Interviewer: The target is the MxaH protein from Hyphomicrobiales: MNTSPSSLARLALSAALALALAGCPGESEPEKRERVTAPESDAIARKTWLQPTDSTDPDVWLASRDAGADVPANAPAAKDWHGVLDEADDRFGETSRMIANRAVQLETMLGEIGIRETAREIIADFSTLAGKGSRAGFSDLCQHYYNLRTQGLDRTAALAALADEPALKSGKPTP

The starting minibinder is: MSEEAKEIAESIREKIERAYKAKLRNRGNPKAVFVRLQFIDIEETLDYYYKKGKIDEDTYRKLLKYLLELRA

Computed backbone of the complex, before any changes:
Amino acid sequence: MNTSPSSLARLALSAALALALAGCPGESEPEKRERVTAPESDAIARKTWLQPTDSTDPDVWLASRDAGADVPANAPAAKDWHGVLDEADDRFGETSRMIANRAVQLETMLGEIGIRETAREIIADFSTLAGKGSRAGFSDLCQHYYNLRTQGLDRTAALAALADEPALKSGKPTP
Amino acid sequence: MSEEAKEIAESIREKIERAYKAKLRNRGNPKAVFVRLQFIDIEETLDYYYKKGKIDEDTYRKLLKYLLELRA
């Protein structure tokens, strides 16, 4: 029953013909074939937002976005993203899906104003600002950061301005 | 209610109040996407903690009512 999932692989091999280089048999996987083993599917990678009912794992989604192609759940990139989202979740008290969605939205909006920062960089930076267990609002940071960047502050200055916010401090009440 | 539950409820209340202040600060700003999204995220976070058993139903209902009042 599940012994013939190879029809998609056969199609990918057909596309590789145009990219073949002269070959040493054992070593000569033409480097172009590795590029042709690029994804048969990018449905996950093309998602712009994970709906609440979407069963797609946020770490698989973000890893697929990075690759430009759908990656399997056990891929090293997906496992790496799992760690990034766990660290953020511990600090913000929001779900990994929510954090992923907001970071991707912020990445997109920054890109529209000429600022290149990835969702990974955004999550990592905000995680350094929020103390463990603070349950600071990730979306609130997104809005403040975006506003500061549109005012002309660079990354370092914007993060420094955010770091002064009392709500980011671990275990401390806010007014 | 446990100390953890009290801390969670307090943090959610603070998030609601900050979202409301952000709404007022950003009136008329077409780029204030995250203000609208803050309210959505807080509701989902509240739902998450309730489903995980971290807050009880009474706390959940009071916070949800407060959220919806300030979002309106």

Designer: All structures and binding outcomes here are predictions, with no experiment behind them.

Interviewer: What does N26F/F34Q do to the binder?

Designer: Computed binding goes down sharply. Binder Phe34 on helix 2 lay against the target's Leu106, Met109 and Cys142, while Asn26 on helix 1 only grazed the surface. The variant has no reliable placement. Polar glutamine probably suits that greasy patch poorly, though either change could be responsible.

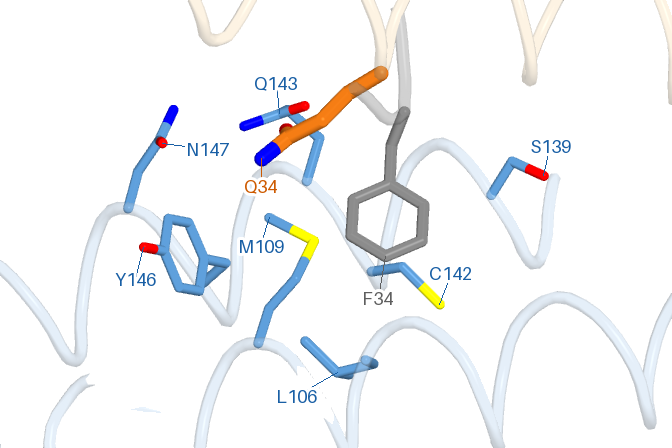
F34Q overlaid on the earlier pose, with the old side chain gray, the new one orange, and target residues including Leu106, Met109 and Cys142 blue. Here and below, any dashes link polar atoms that lie close in one sampled model; some don't hold up in repeat predictions, and the text doesn't count them.

Interviewer: And I8E/R18F/D41Y?

Designer: It is predicted to be very damaging. Binder Asp41 on helix 2 formed a salt bridge with target Arg102, which tyrosine cannot do. On binder helix 1, Arg18 touched target Ala167 and Ile8 skimmed target Arg135. No dependable complex emerges to help separate the effects.

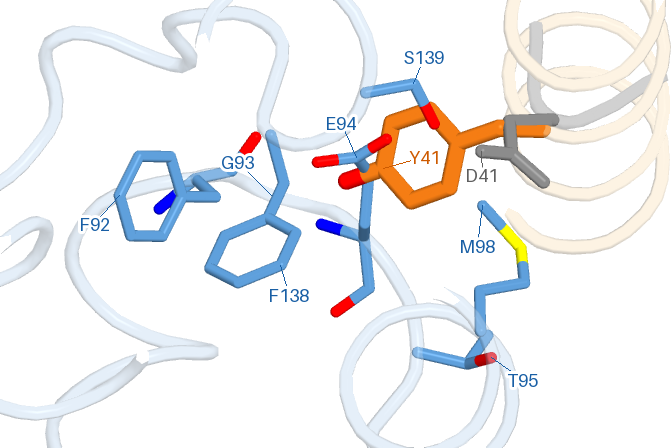
D41Y overlaid on the earlier pose, near target Glu94, Met98 and Ser139.

Interviewer: How does V33P/L37W fare?

Designer: It outperforms the start in silico and becomes the running best. On binder helix 2, Trp37 keeps leucine's contacts with target Trp49 and Arg102 and adds Gln105. Binder Pro33 retains target Met109 but leaves Gln105. The broad indole may cover more surface, although the changes are not tested separately.

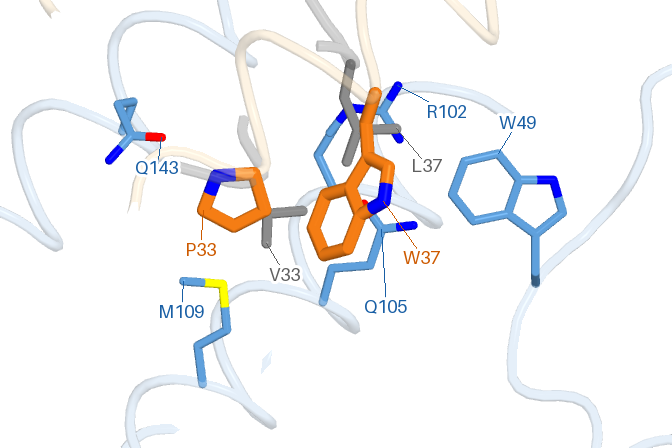
V33P/L37W beside target Trp49, Arg102, Gln105 and Met109.

Interviewer: What about A22S/N26L/K31Y?

Designer: Predicted affinity is much lower. Binder Asn26 hydrogen-bonded to target Asn147, and Lys31, in the binder's loop, paired with target Glu112. Leucine cannot supply that bond, nor tyrosine that charge, which may matter, though the new arrangement is uncertain. Binder Ala22 only brushed target Asp140.

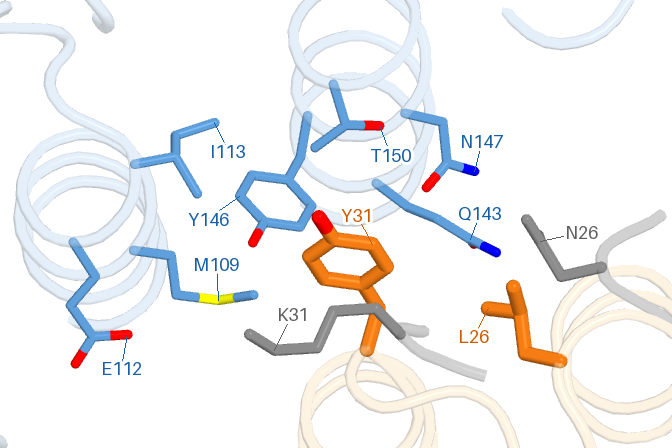
N26L/K31Y near target Glu112, Tyr146 and Asn147.

Interviewer: What happens with E7R/L70K?

Designer: Computed binding goes up, and both changes carry forward. These positions, on binder helices 1 and 3, have no lasting contact with the target before or after, so contacts don't explain the gain.

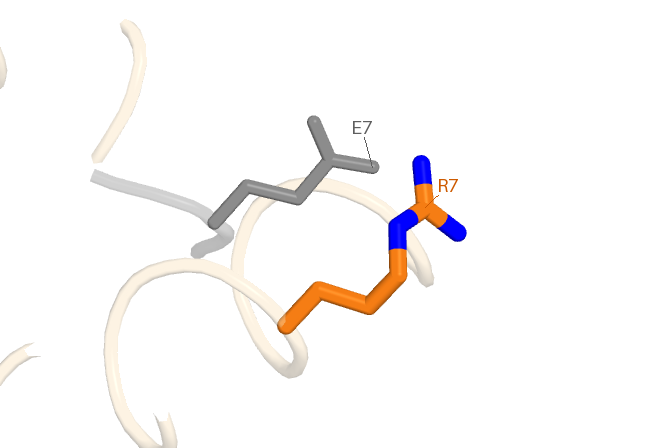
E7R, with no target residue close enough to draw.

Interviewer: And K31R/P33A?

Designer: It underperforms badly in silico. Binder Arg31 keeps lysine's contacts with target Gln143 and Tyr146 but loses the Glu112 salt bridge. Binder Ala33 still meets target Met109 and adds a backbone hydrogen bond to Gln143. The lost bridge or altered loop geometry might contribute, but neither is established.

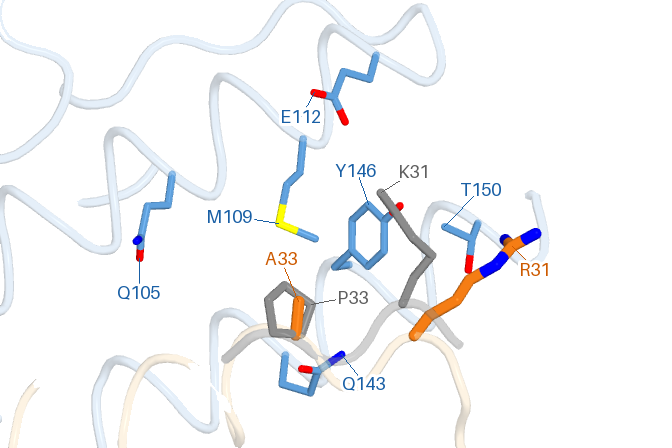
K31R/P33A near target Met109, Glu112, Gln143 and Tyr146.

Interviewer: What is the effect of R18H/F34M?

Designer: It is predicted to be strongly damaging. Binder Arg18 hydrogen-bonded to the backbone of target Arg135, which the shorter histidine may not reach. Flexible methionine may fill the patch at target Leu106, Met109 and Cys142 less well than the ring of binder Phe34. With no credible pose, both explanations stay tentative.

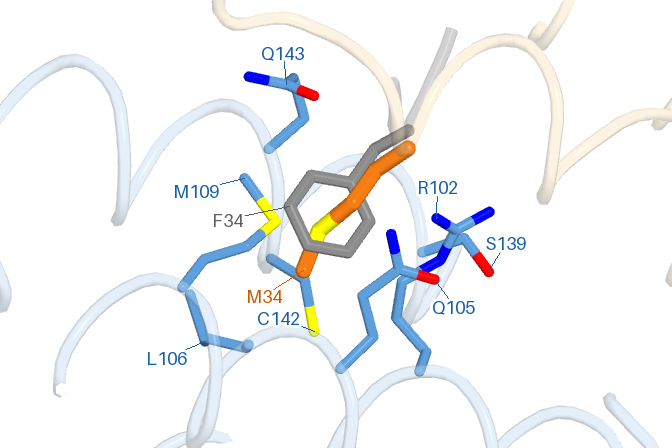
F34M among target Leu106, Met109, Cys142 and Gln143.

Interviewer: How does Q38A/E57Y compare?

Designer: It is predicted to be advantageous and becomes the running best. On binder helix 2, Gln38 rested against target Ser139, which alanine hardly reaches. Position 57 on helix 3 stays out of contact. Elsewhere, binder Lys15, Arg18 and Val35 gain packing, so a smaller residue 38 may let the helices settle, though E57Y could also contribute.

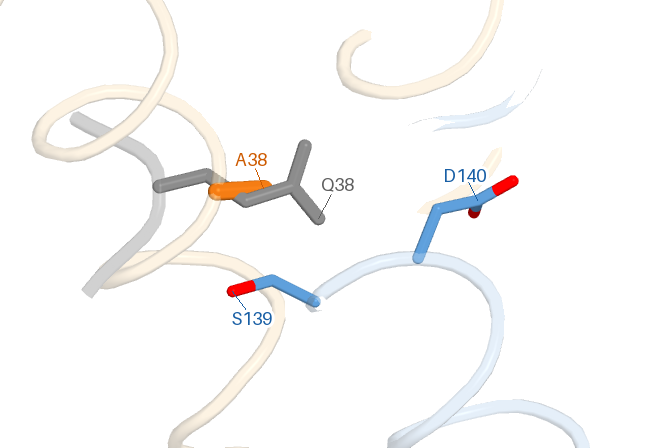
Q38A beside target Ser139 and Asp140.

Interviewer: What comes of E10W/F34Y?

Designer: This design is far less likely to bind, by the model, which cannot place it reliably. Binder Phe34 nestled among target Leu106, Met109 and Cys142, where tyrosine's hydroxyl may lack room or a partner. Binder Glu10 on helix 1 had no stable contact, but its change cannot be discounted.

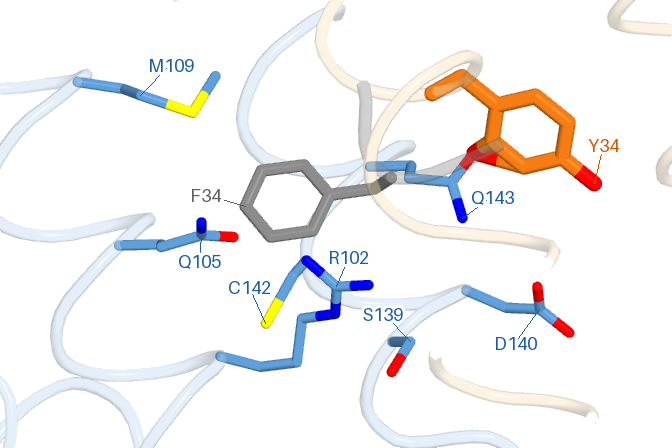
F34Y among target Met109, Cys142 and Gln143.

Interviewer: And N26H/D41Y/Y48I?

Designer: Computed binding falls steeply. Binder Asn26 bonded to target Asn147, binder Asp41 to target Arg102 and Ser139, and binder Tyr48, on helix 2, leaned on target Thr95. Losing the carboxylate is again a plausible cause, but the new contacts are unresolved.

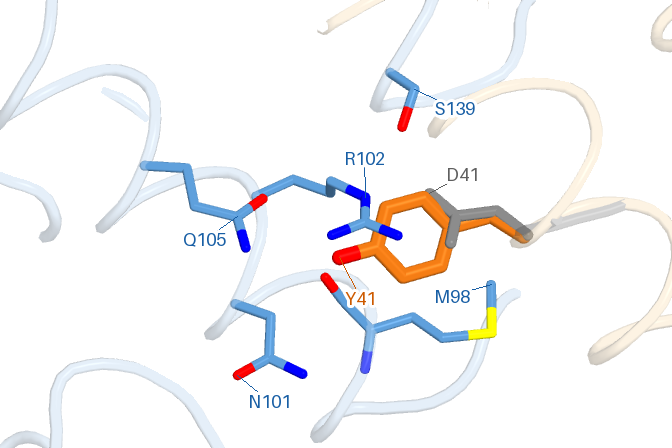
D41Y overlaid on the earlier pose, near target Met98, Arg102 and Ser139.

Interviewer: What does K31Y/Y49N do?

Designer: Predicted affinity is far lower. Binder Tyr31 loses lysine's salt bridge to target Glu112 and only skims Gln143 and Tyr146. On helix 2, binder Asn49 loses tyrosine's hydrogen bond to the backbone of target Gly93. The binder shifts, perhaps because two separate attachments loosen together.

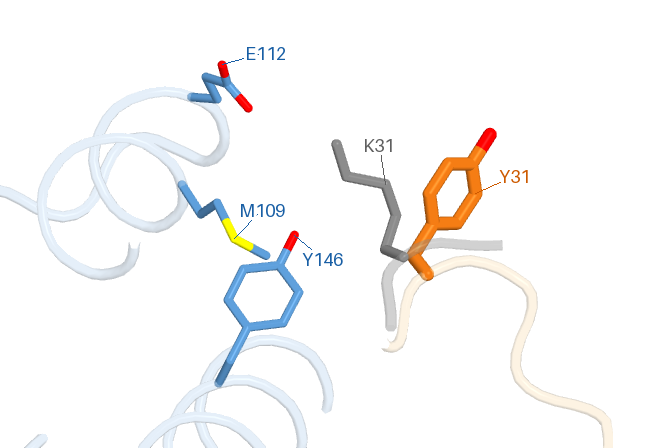
K31Y near target Met109, Glu112 and Tyr146.

Interviewer: How about R7E/K15F/P33V?

Designer: Predicted affinity is higher, making this the running best. Two changes restore the binder's starting residues: Glu7 remains out of contact, while Val33 keeps target Met109 and adds a backbone bond to Gln143. On helix 1, binder Lys15 had a salt bridge with target Glu94, among other contacts. Phe15 instead lies against target Met98 as the binder repositions. Aromatic rings suit methionine, though the credit may be shared.

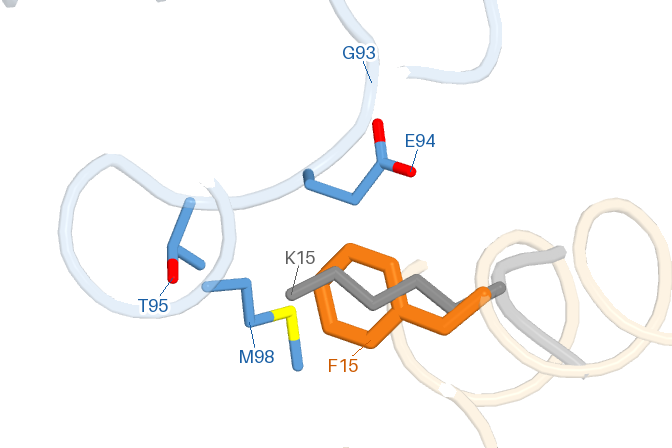
K15F near target Glu94 and Met98, with the old binder overlaid on the new pose.

Interviewer: And F15L/F34Y/E44D?

Designer: It underperforms heavily in silico, with no trustworthy pose. Binder Phe15 covered target Met98, and binder Glu44 on helix 2 hydrogen-bonded to target Trp49, so shorter replacements may fall short. F34Y again brings a hydroxyl to a largely nonpolar site, but its effect is not isolated.

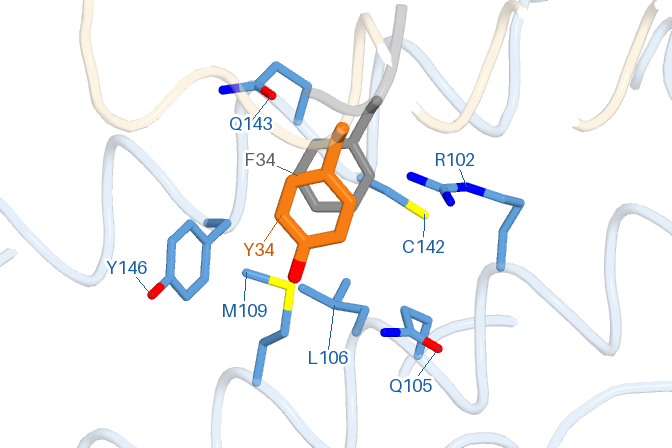
F34Y among target Leu106, Met109, Cys142 and Tyr146.

Interviewer: What follows from F15E/D41N?

Designer: The pair is predicted to be severely damaging. Binder Asn41 still touches target Met98 but loses aspartate's salt bridges to Arg97 and Arg102. Binder Glu15 trades target Met98 for a salt bridge with Arg135, and the pose moves. Asparagine is about aspartate's size, suggesting that charge matters here, though losing the Phe15 ring may also hurt.

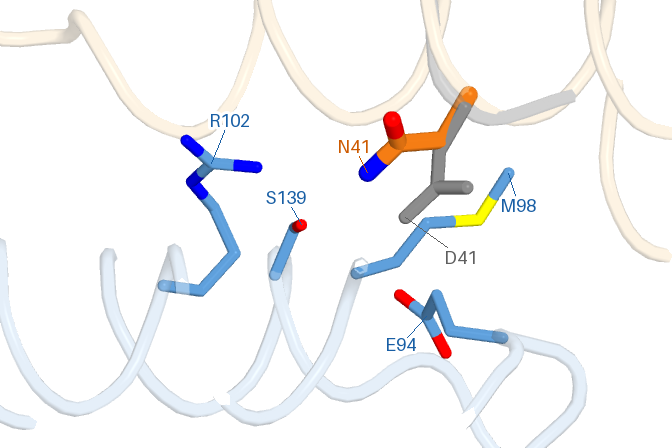
D41N near target Met98 and Arg102, with the old binder overlaid on the new pose.

Interviewer: How does R18H/A32N/D41W do?

Designer: By the model, it is much less likely to bind, and its placement is uncertain. Binder Arg18 reached the backbone of target Arg135, while Ala32 in the binder's loop scarcely met target Gln143. Tryptophan at 41 puts neutral bulk where an acid paired with two target arginines, a probable mismatch.

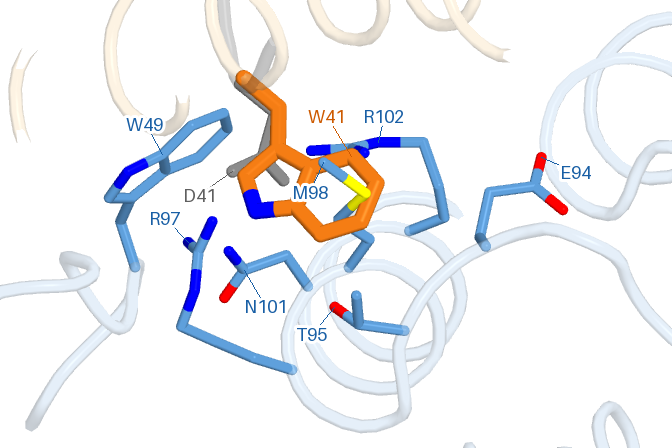
D41W overlaid on the earlier pose, near target Arg97, Met98 and Arg102.

Interviewer: And A22G/E44K?

Designer: Computed binding drops a long way. Binder Gly22 loses alanine's contact with target Asp140, and binder Lys44 loses glutamate's hydrogen bond to target Trp49. Binder Trp37 and Ile40 also leave that tryptophan. Glycine may loosen helix 1, and lysine may be unwelcome near target Arg97.

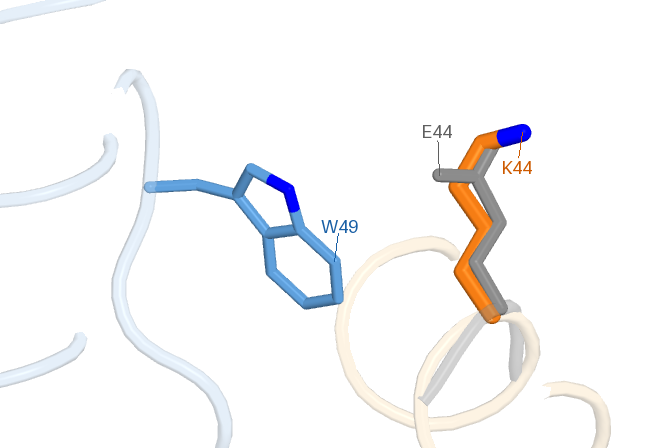
E44K beside target Trp49, with the old binder overlaid on the new pose.

Interviewer: What about R25K/K31R?

Designer: Predicted affinity is much lower, despite the conserved charges. Binder Arg25 on helix 1 bridged target Asp140 and Glu165 and lay against His144, whereas lysine only brushes Glu165. Binder Arg31 gains a salt bridge to target Glu112 in a shifted pose, so that bridge is no guarantee. Losing the broad guanidinium at 25 may be costly, though both designs containing K31R fare poorly.

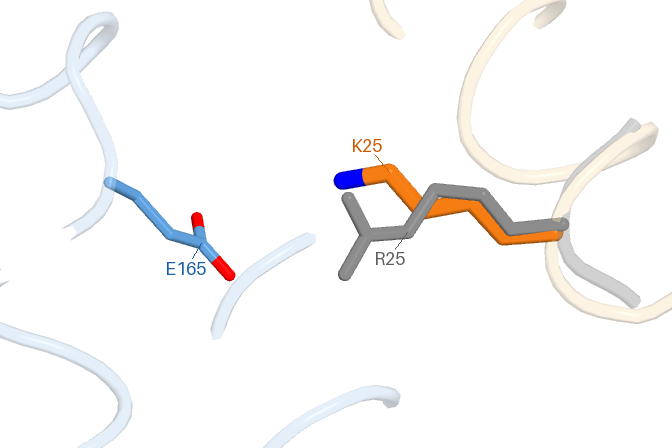
R25K beside target Glu165, with the old binder overlaid on the new pose.

Interviewer: Which design is best overall?

Designer: The one carrying K15F/L37W/Q38A/E57Y/L70K, which far outperforms the start in silico and has a confidently predicted interface: MSEEAKEIAESIREFIERAYKAKLRNRGNPKAVFVRWAFIDIEETLDYYYKKGKIDYDTYRKLLKYLLEKRA

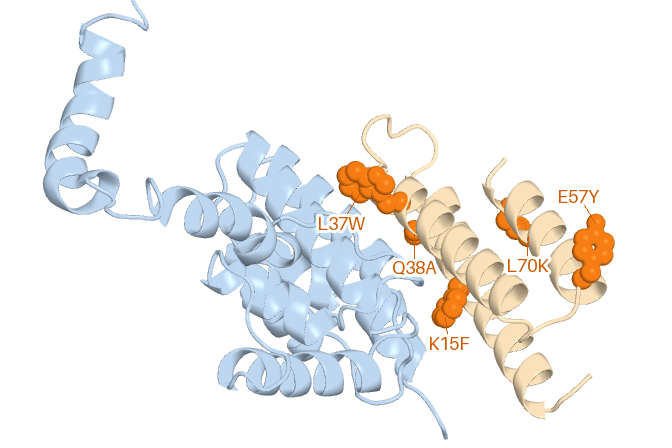
The final complex, with the target pale blue, the binder pale orange and side chains that differ from the start as orange spheres.

Interviewer: What does this target want from a binder?

Designer: The predictions favor a binder helix 2 with phenylalanine at 34 against target Leu106, Met109 and Cys142, and a large aromatic at 37 beside target Trp49. They favor aspartate at 41 for target Arg97 and Arg102, and glutamate at 44 for target Trp49. A small residue suffices at 38.

On binder helix 1, they favor phenylalanine at 15 over target Met98, arginine at 18 for the backbone of target Arg135, arginine at 25 for target Asp140 and Glu165, and asparagine at 26 for target Asn147. Binder Lys31, Val33 and Phe34 hold target Gln143 through backbone hydrogen bonds.

They disfavor replacing binder Phe34, removing the charge at 41, reversing it at 44, or treating lysine and arginine as interchangeable at 25 and 31. Because the changes come in groups, each single-position preference remains an inference.